Client: The target is a bacterial protein with an LpdD-like chaperone-like domain. Its sequence: MFTVATREGVRDLQASVQVIGTDILVAIRGGTRPHIGAVAVAQPRPSLRDPGKTSATASVFCFPGHKEDELVKAAAEAMAAALNARVVVTAGVHWDDLDDADIRTIIRNTRVLGDLIIERLTREKKEDTAEND

My starting 72-residue minibinder: DNHPEFDENEGPGDELDVLTAFFLYAQQDDERRFRRFRDEFRRRYGDRLPRLRRMIQDYYDRYFDPDYYYNQ

Where does it sit?

Consultant: Every structure and binding effect here is computed, not measured. Binder helix 1 lies against the target helices carrying L71 and I107 and reaches the strand and loop from V93 to L98. Binder helix 3 sits beside target H66 to E70. Each mutant is compared with the template, the best binder so far.

Client: What does H3F do to binding?

Consultant: It strengthens predicted binding, so F3 enters the template. Neither histidine nor phenylalanine at this loop position touches the target steadily, leaving the gain unexplained.

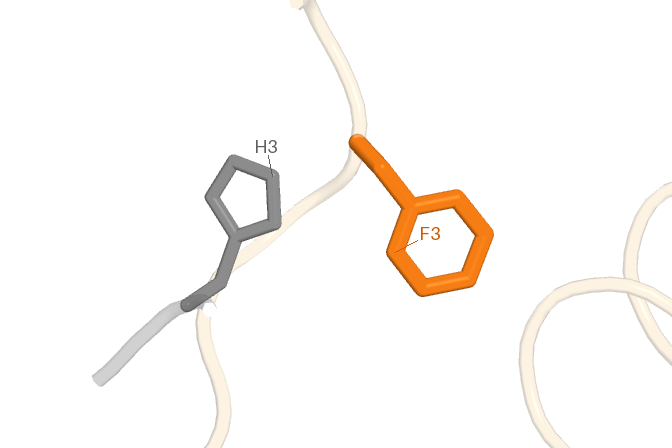
H3F, with the old binder laid onto the new pose: old side chain gray, new orange, and no target residue (otherwise blue) close enough to draw. These views use one predicted model apiece and draw its polar contacts as dashes; the text counts only contacts that most of the models share.

Client: What's the binding outcome of L16V+Q27T+D29W?

Consultant: A large predicted reduction, with no reliable placement of the binder. In the template, L16 rests on target A74, A75 and T110, Q27 hydrogen-bonds to target V93, H94 and W95, and D29 pairs with target K67. Shorter side chains and a lost charge could undo these, but no single mutation can be blamed.

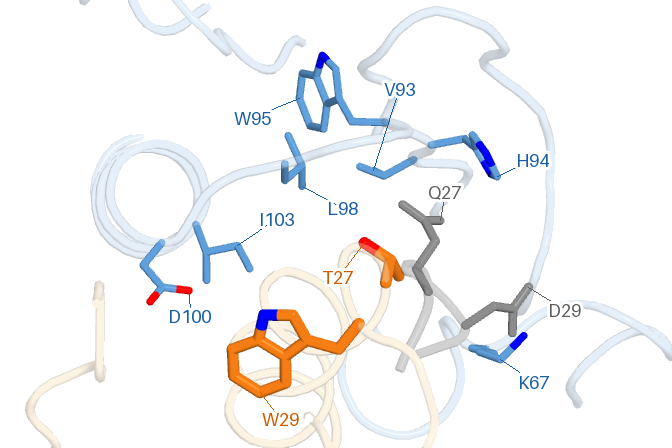
Q27T+D29W laid onto the template's pose, near target K67, V93, H94 and W95.

Client: Would E15F make a stronger or a weaker candidate?

Consultant: Weaker, the prediction suggests. On helix 1, E15 sits near target E77, so removing its charge might seem helpful. Yet phenylalanine finds no steady partner, and binder P12 loses its contact with target A78, which may contribute.

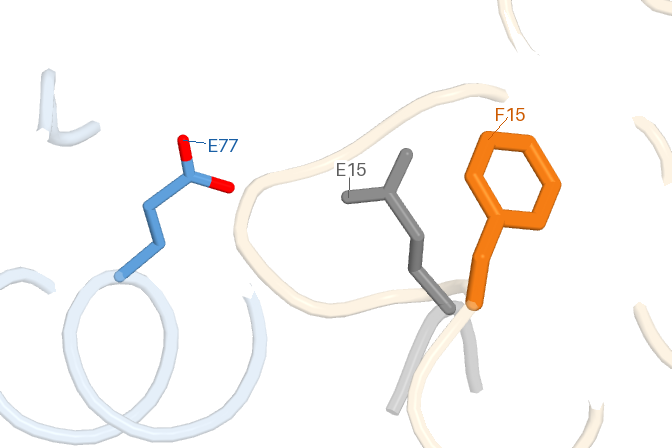
E15F beside target E77.

Client: What does L24F+Y25E+Q28A do?

Consultant: It greatly weakens predicted binding, leaving no trustworthy complex. The template's L24 nestles against target I103 and I106, Y25 hydrogen-bonds to target D100, and Q28 bonds to the target loop's backbone. Crowding, repulsion from D100 and lost hydrogen bonds are all plausible causes.

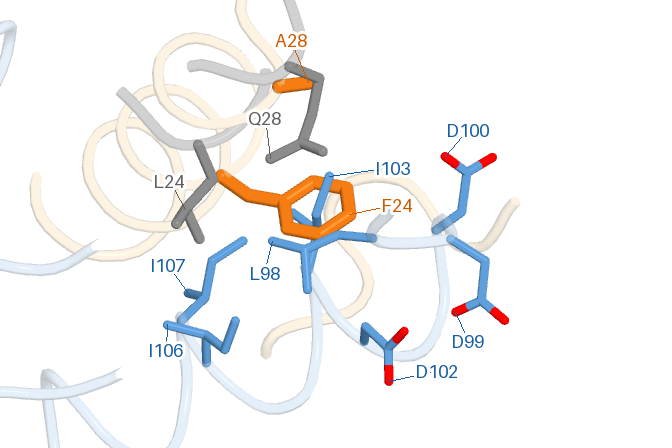
L24F+Q28A laid onto the template's pose, near target L98, D100, I103 and I106.

Client: What's the outcome of P12I+Y59R+Y63M?

Consultant: No meaningful predicted shift, so the template stays. Binder I12 keeps proline's contact with target A78 and adds E77. On helix 3, the tyrosines' hydrogen bonds to target H66, K67 and D69 disappear, but R59 forms a salt bridge with D69 and M63 leans on K67. Gains and losses may cancel.

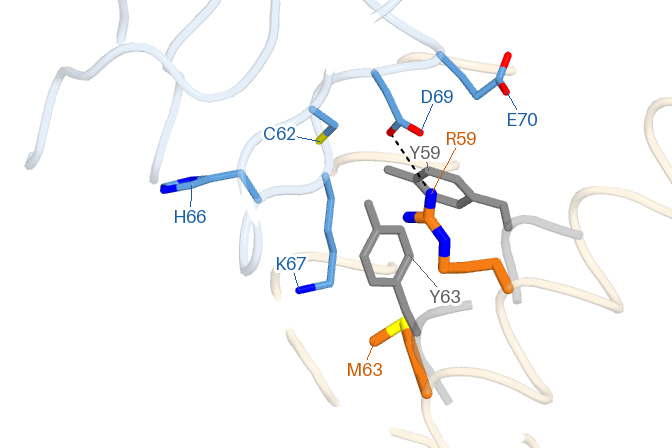
Y59R+Y63M with target H66, K67, D69 and E70.

Client: Would T20F+Y59T be stronger or weaker?

Consultant: Weaker, by prediction. On helix 1, F20 keeps threonine's contacts with target L71, I107 and T110 and adds I106. Binder T59, however, loses tyrosine's hold on target K67 and E70. Either mutation could be responsible.

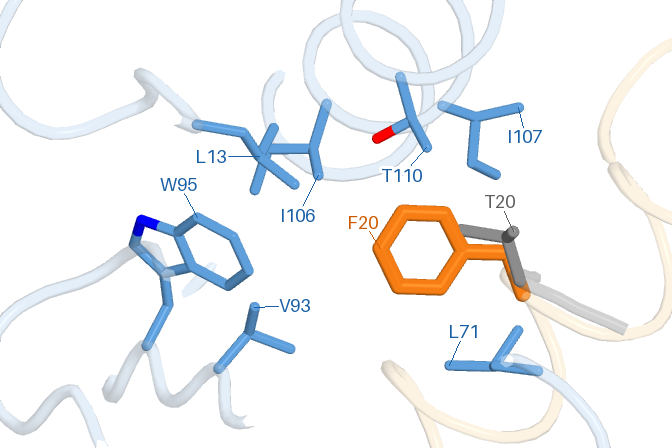
T20F among target L71, I106, I107 and T110.

Client: What does R62H do to binding?

Consultant: It weakens modelled binding. From helix 3, R62 forms salt bridges with target D69 and E70, whereas histidine only grazes D69. This acidic patch apparently prefers a long, positive side chain to a shorter, mostly neutral one.

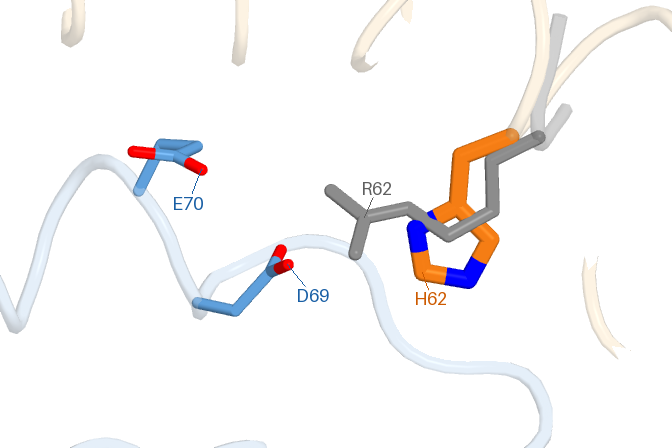
R62H beside target D69 and E70.

Client: What's the binding outcome of L19A+F22M?

Consultant: A predicted improvement, and both join the template. On helix 1, A19 still touches target E70, and M22 now reaches it too, where F22 had no steady contact. A small residue near a flexible one may fit better around E70, though their separate effects are unknown.

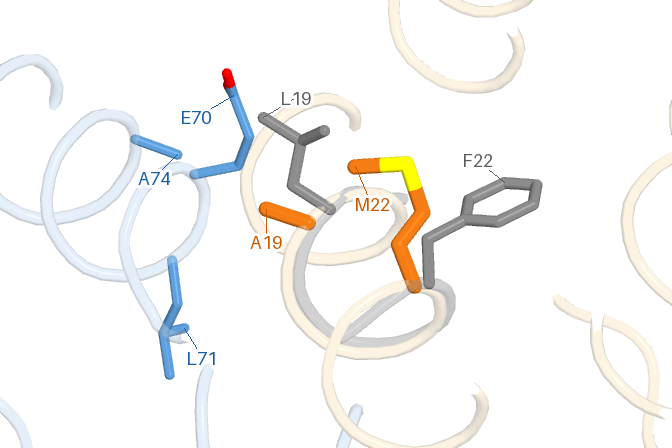
L19A+F22M with target E70, L71 and A74.

Client: Would T20F alone be a stronger or a weaker candidate?

Consultant: Weaker, the prediction indicates. Binder T20 touches target I106 and I107, and phenylalanine adds L13, L71, V93 and T110. More contact need not mean a better fit: the ring may be too bulky for the helix to seat well, and binder A26 does lose touch with target K67.

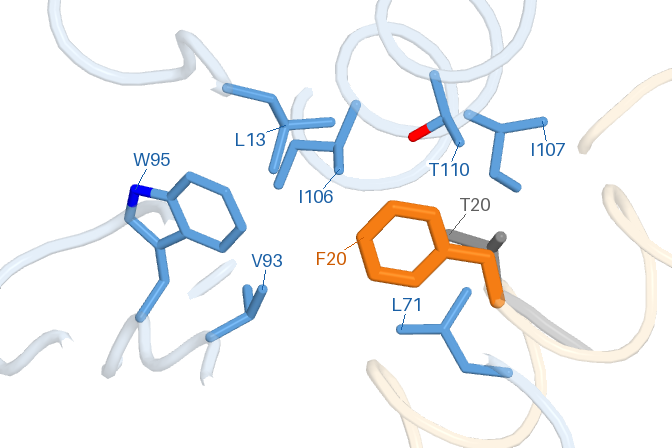
T20F among target L13, L71, V93, I106, I107 and T110.

Client: What does F23Y+Q27H do?

Consultant: It sharply weakens predicted binding, and the binder shifts position. Its F23 lay against target K67, E68 and V93, and its Q27 bonded to target V93, H94 and W95; neither replacement holds a steady contact. Histidine may not reproduce glutamine's bonding geometry, but this pair cannot separate the causes.

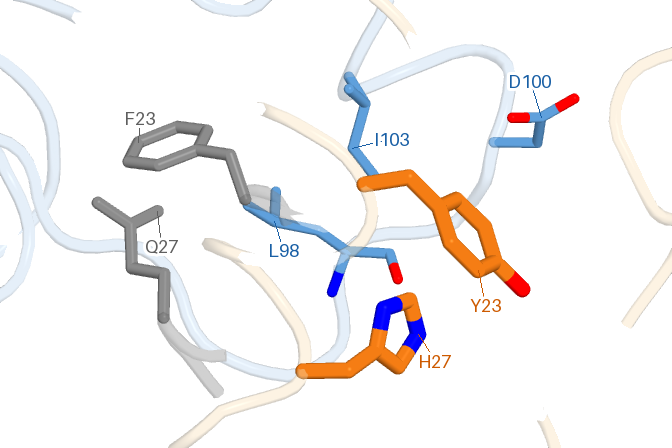
F23Y+Q27H, with the old binder laid onto the new pose, near target L98, D100 and I103.

Client: What's the outcome of P4D?

Consultant: No real change in computed binding, and it isn't kept. The binder's loop proline only brushes target I107 and aspartate finds no lasting partner, so little seems at stake.

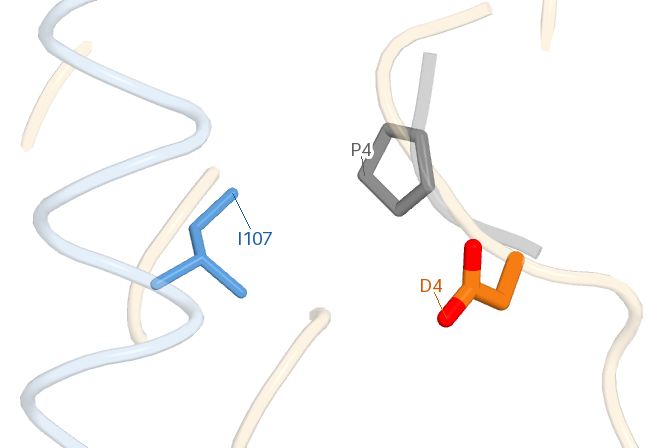
P4D near target I107.

Client: Would D14E+F23Y+R33E be stronger or weaker?

Consultant: Stronger, as modelled, and all three enter the template. Binder E14 preserves the salt bridge to target R111. Binder Y23 keeps the ring's packing and adds hydrogen bonds to target E68 and the V93 backbone. On helix 2, E33 gives up arginine's links to target L98 and D100, while binder R36 takes over pairing with D100. The new hydroxyl is an appealing explanation, but it isn't isolated here.

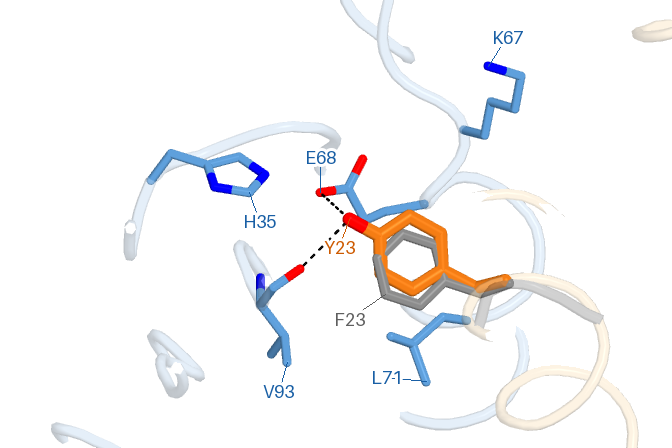
F23Y with target K67, E68 and V93.

Client: What does Y59N do to binding?

Consultant: It severely weakens predicted binding, and the binder has no dependable placement. Its Y59 hydrogen-bonds to the backbone of target K67 and lies against E70. Asparagine is probably too short to do the same. Reach would also explain why arginine found a partner here and threonine did not.

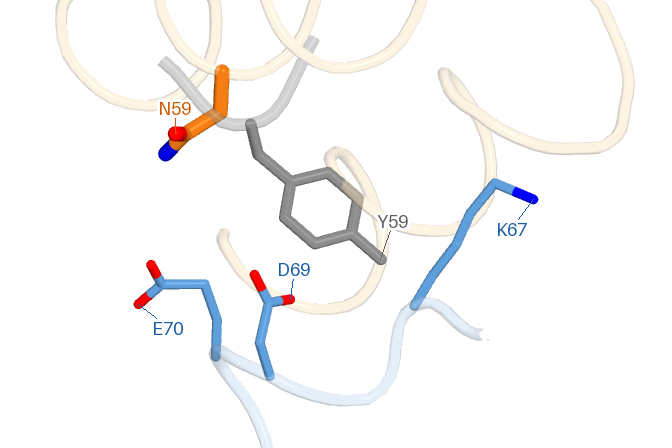
Y59N laid onto the template's pose, near target K67, D69 and E70.

Client: What's the binding outcome of T20I+Y23F?

Consultant: No meaningful shift is predicted, so the template stands. Binder I20 adds target L71 and I106 to threonine's contacts, while binder F23 keeps its packing but loses the hydroxyl's bonds. These may offset each other, or both may matter little.

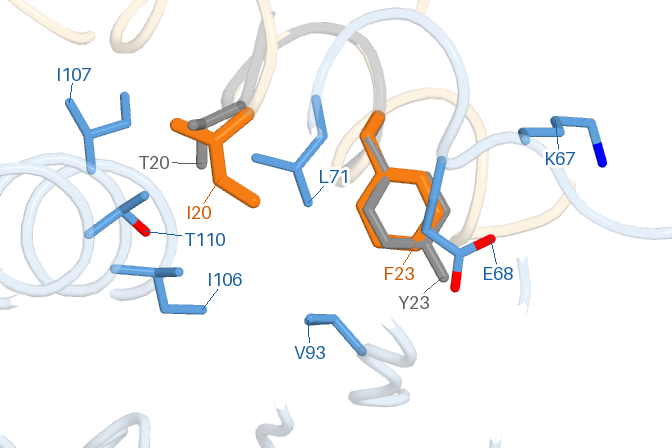
T20I+Y23F with target E68, L71, V93, I106 and I107.

Client: Would E5V+T20F make a stronger or a weaker candidate?

Consultant: Much weaker in the prediction, with no convincing bound arrangement. Valine cannot keep the salt bridge from binder loop residue E5 to target R104, and F20 puts bulk where threonine met target I107 and T110. T20F alone hurt an earlier template, and losing the charge pair may compound that.

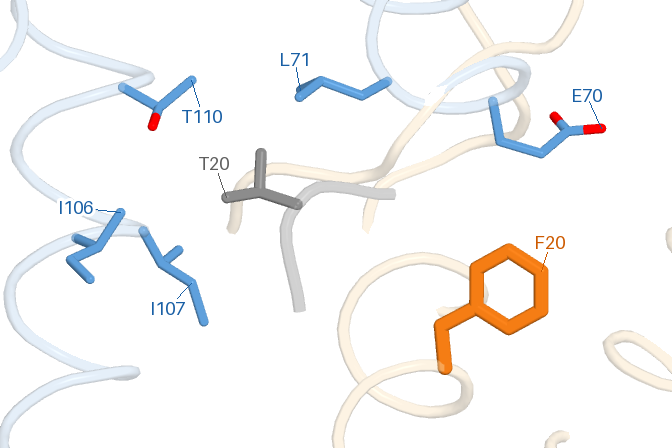
T20F laid onto the template's pose, near target L71, I106, I107 and T110.

Client: What does Q28Y do?

Consultant: It greatly weakens modelled binding, leaving the binder's position uncertain. On helix 1, Q28 hydrogen-bonds to the backbone of target W95, D97 and L98. Its slim amide both donates and accepts hydrogen bonds, an arrangement a bulky tyrosine probably cannot match in that loop.

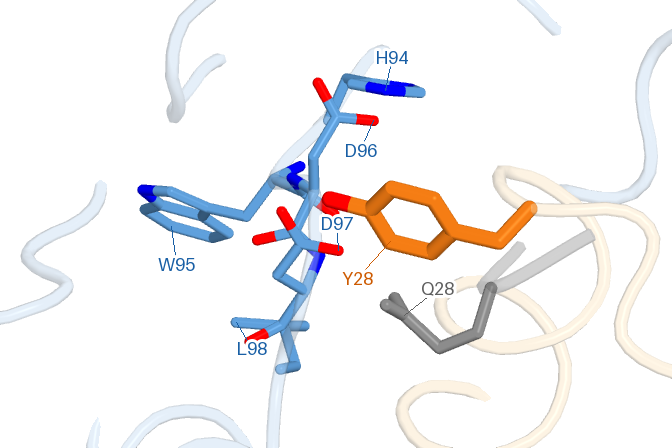
Q28Y laid onto the template's pose, beside target H94 to L98.

Client: What's the outcome of P12V+Y23M+R36H?

Consultant: A predicted reduction. Binder V12 still touches target A78. Binder M23 lies against target E68, L71 and V93 without tyrosine's hydrogen bonds, and binder H36 drops the salt bridge to target D100. The binder's Q27 also loses its bonds to target H94 and W95. These polar losses probably matter, though their shares are unclear.

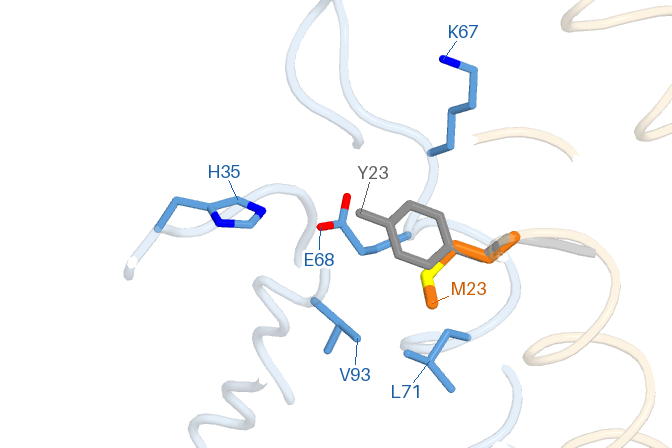
Y23M with target K67, E68, L71 and V93.

Client: Would A19W+F64W be stronger or weaker?

Consultant: Far weaker, by prediction. Binder W19 reaches target A74 as well as E70, but binder M22 loses E70 and binder E14 loses target R111. On helix 3, F64 only skimmed target K67, and W64 has no steady contact. Tryptophan at 19 may wedge helix 1 away, though W64 cannot be excluded as a cause.

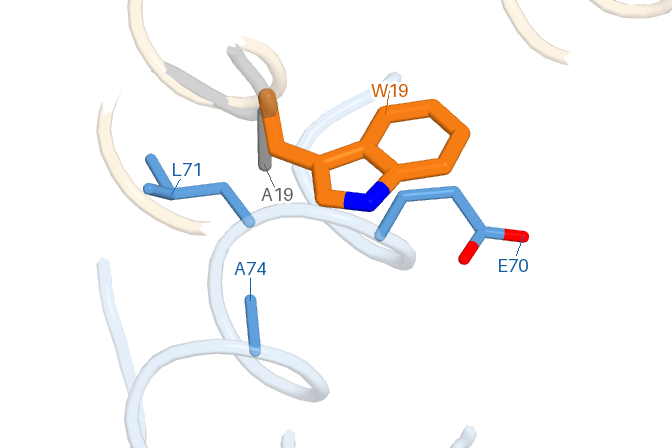
A19W with target E70, L71 and A74.

Client: Which design ranks best overall?

Consultant: The one carrying H3F+D14E+L19A+F22M+F23Y+R33E. It is predicted to bind far better than the start, with a confidently modelled interface. Its sequence: DNFPEFDENEGPGEELDVATAMYLYAQQDDEREFRRFRDEFRRRYGDRLPRLRRMIQDYYDRYFDPDYYYNQ

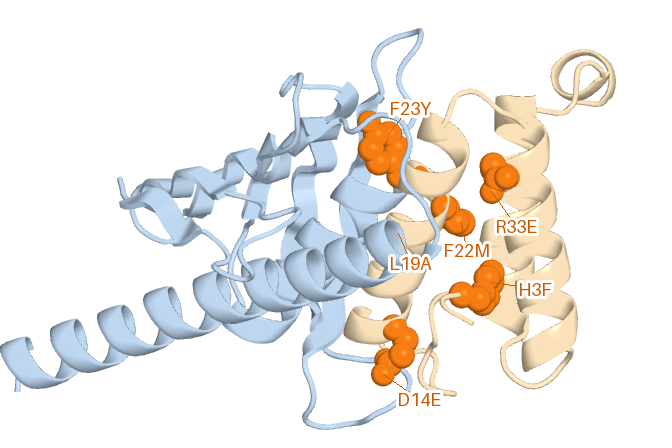
The final complex, target pale blue and binder pale orange, with side chains that differ from the start as orange spheres.

Client: So what does this target want from a binder?

Consultant: The predictions favor a helix that lays L16, T20, A21 and L24 against the target's nonpolar surface around A75, I103 and I107. They favor glutamines at binder 27 and 28 to bond with the target's backbone from V93 to L98, an aromatic ring at binder 23, and small A19 together with flexible M22.

Around that core, they favor complementary charges: binder E14 and D17 at target R111, binder E5 at target R104, a helix 2 arginine at target D100, and binder R62 at target D69 and E70. Binder 59 seems to need a long side chain able to make polar contacts, such as tyrosine. Binder F3 is favored too, without an evident reason.

They argue against phenylalanine at binder 20, tyrosine at 28, a short residue at 59, histidine at 62, phenylalanine at 15 and probably great bulk at 19. On this target, preserving hydrogen bonds and salt bridges looks more useful than adding contact with larger side chains.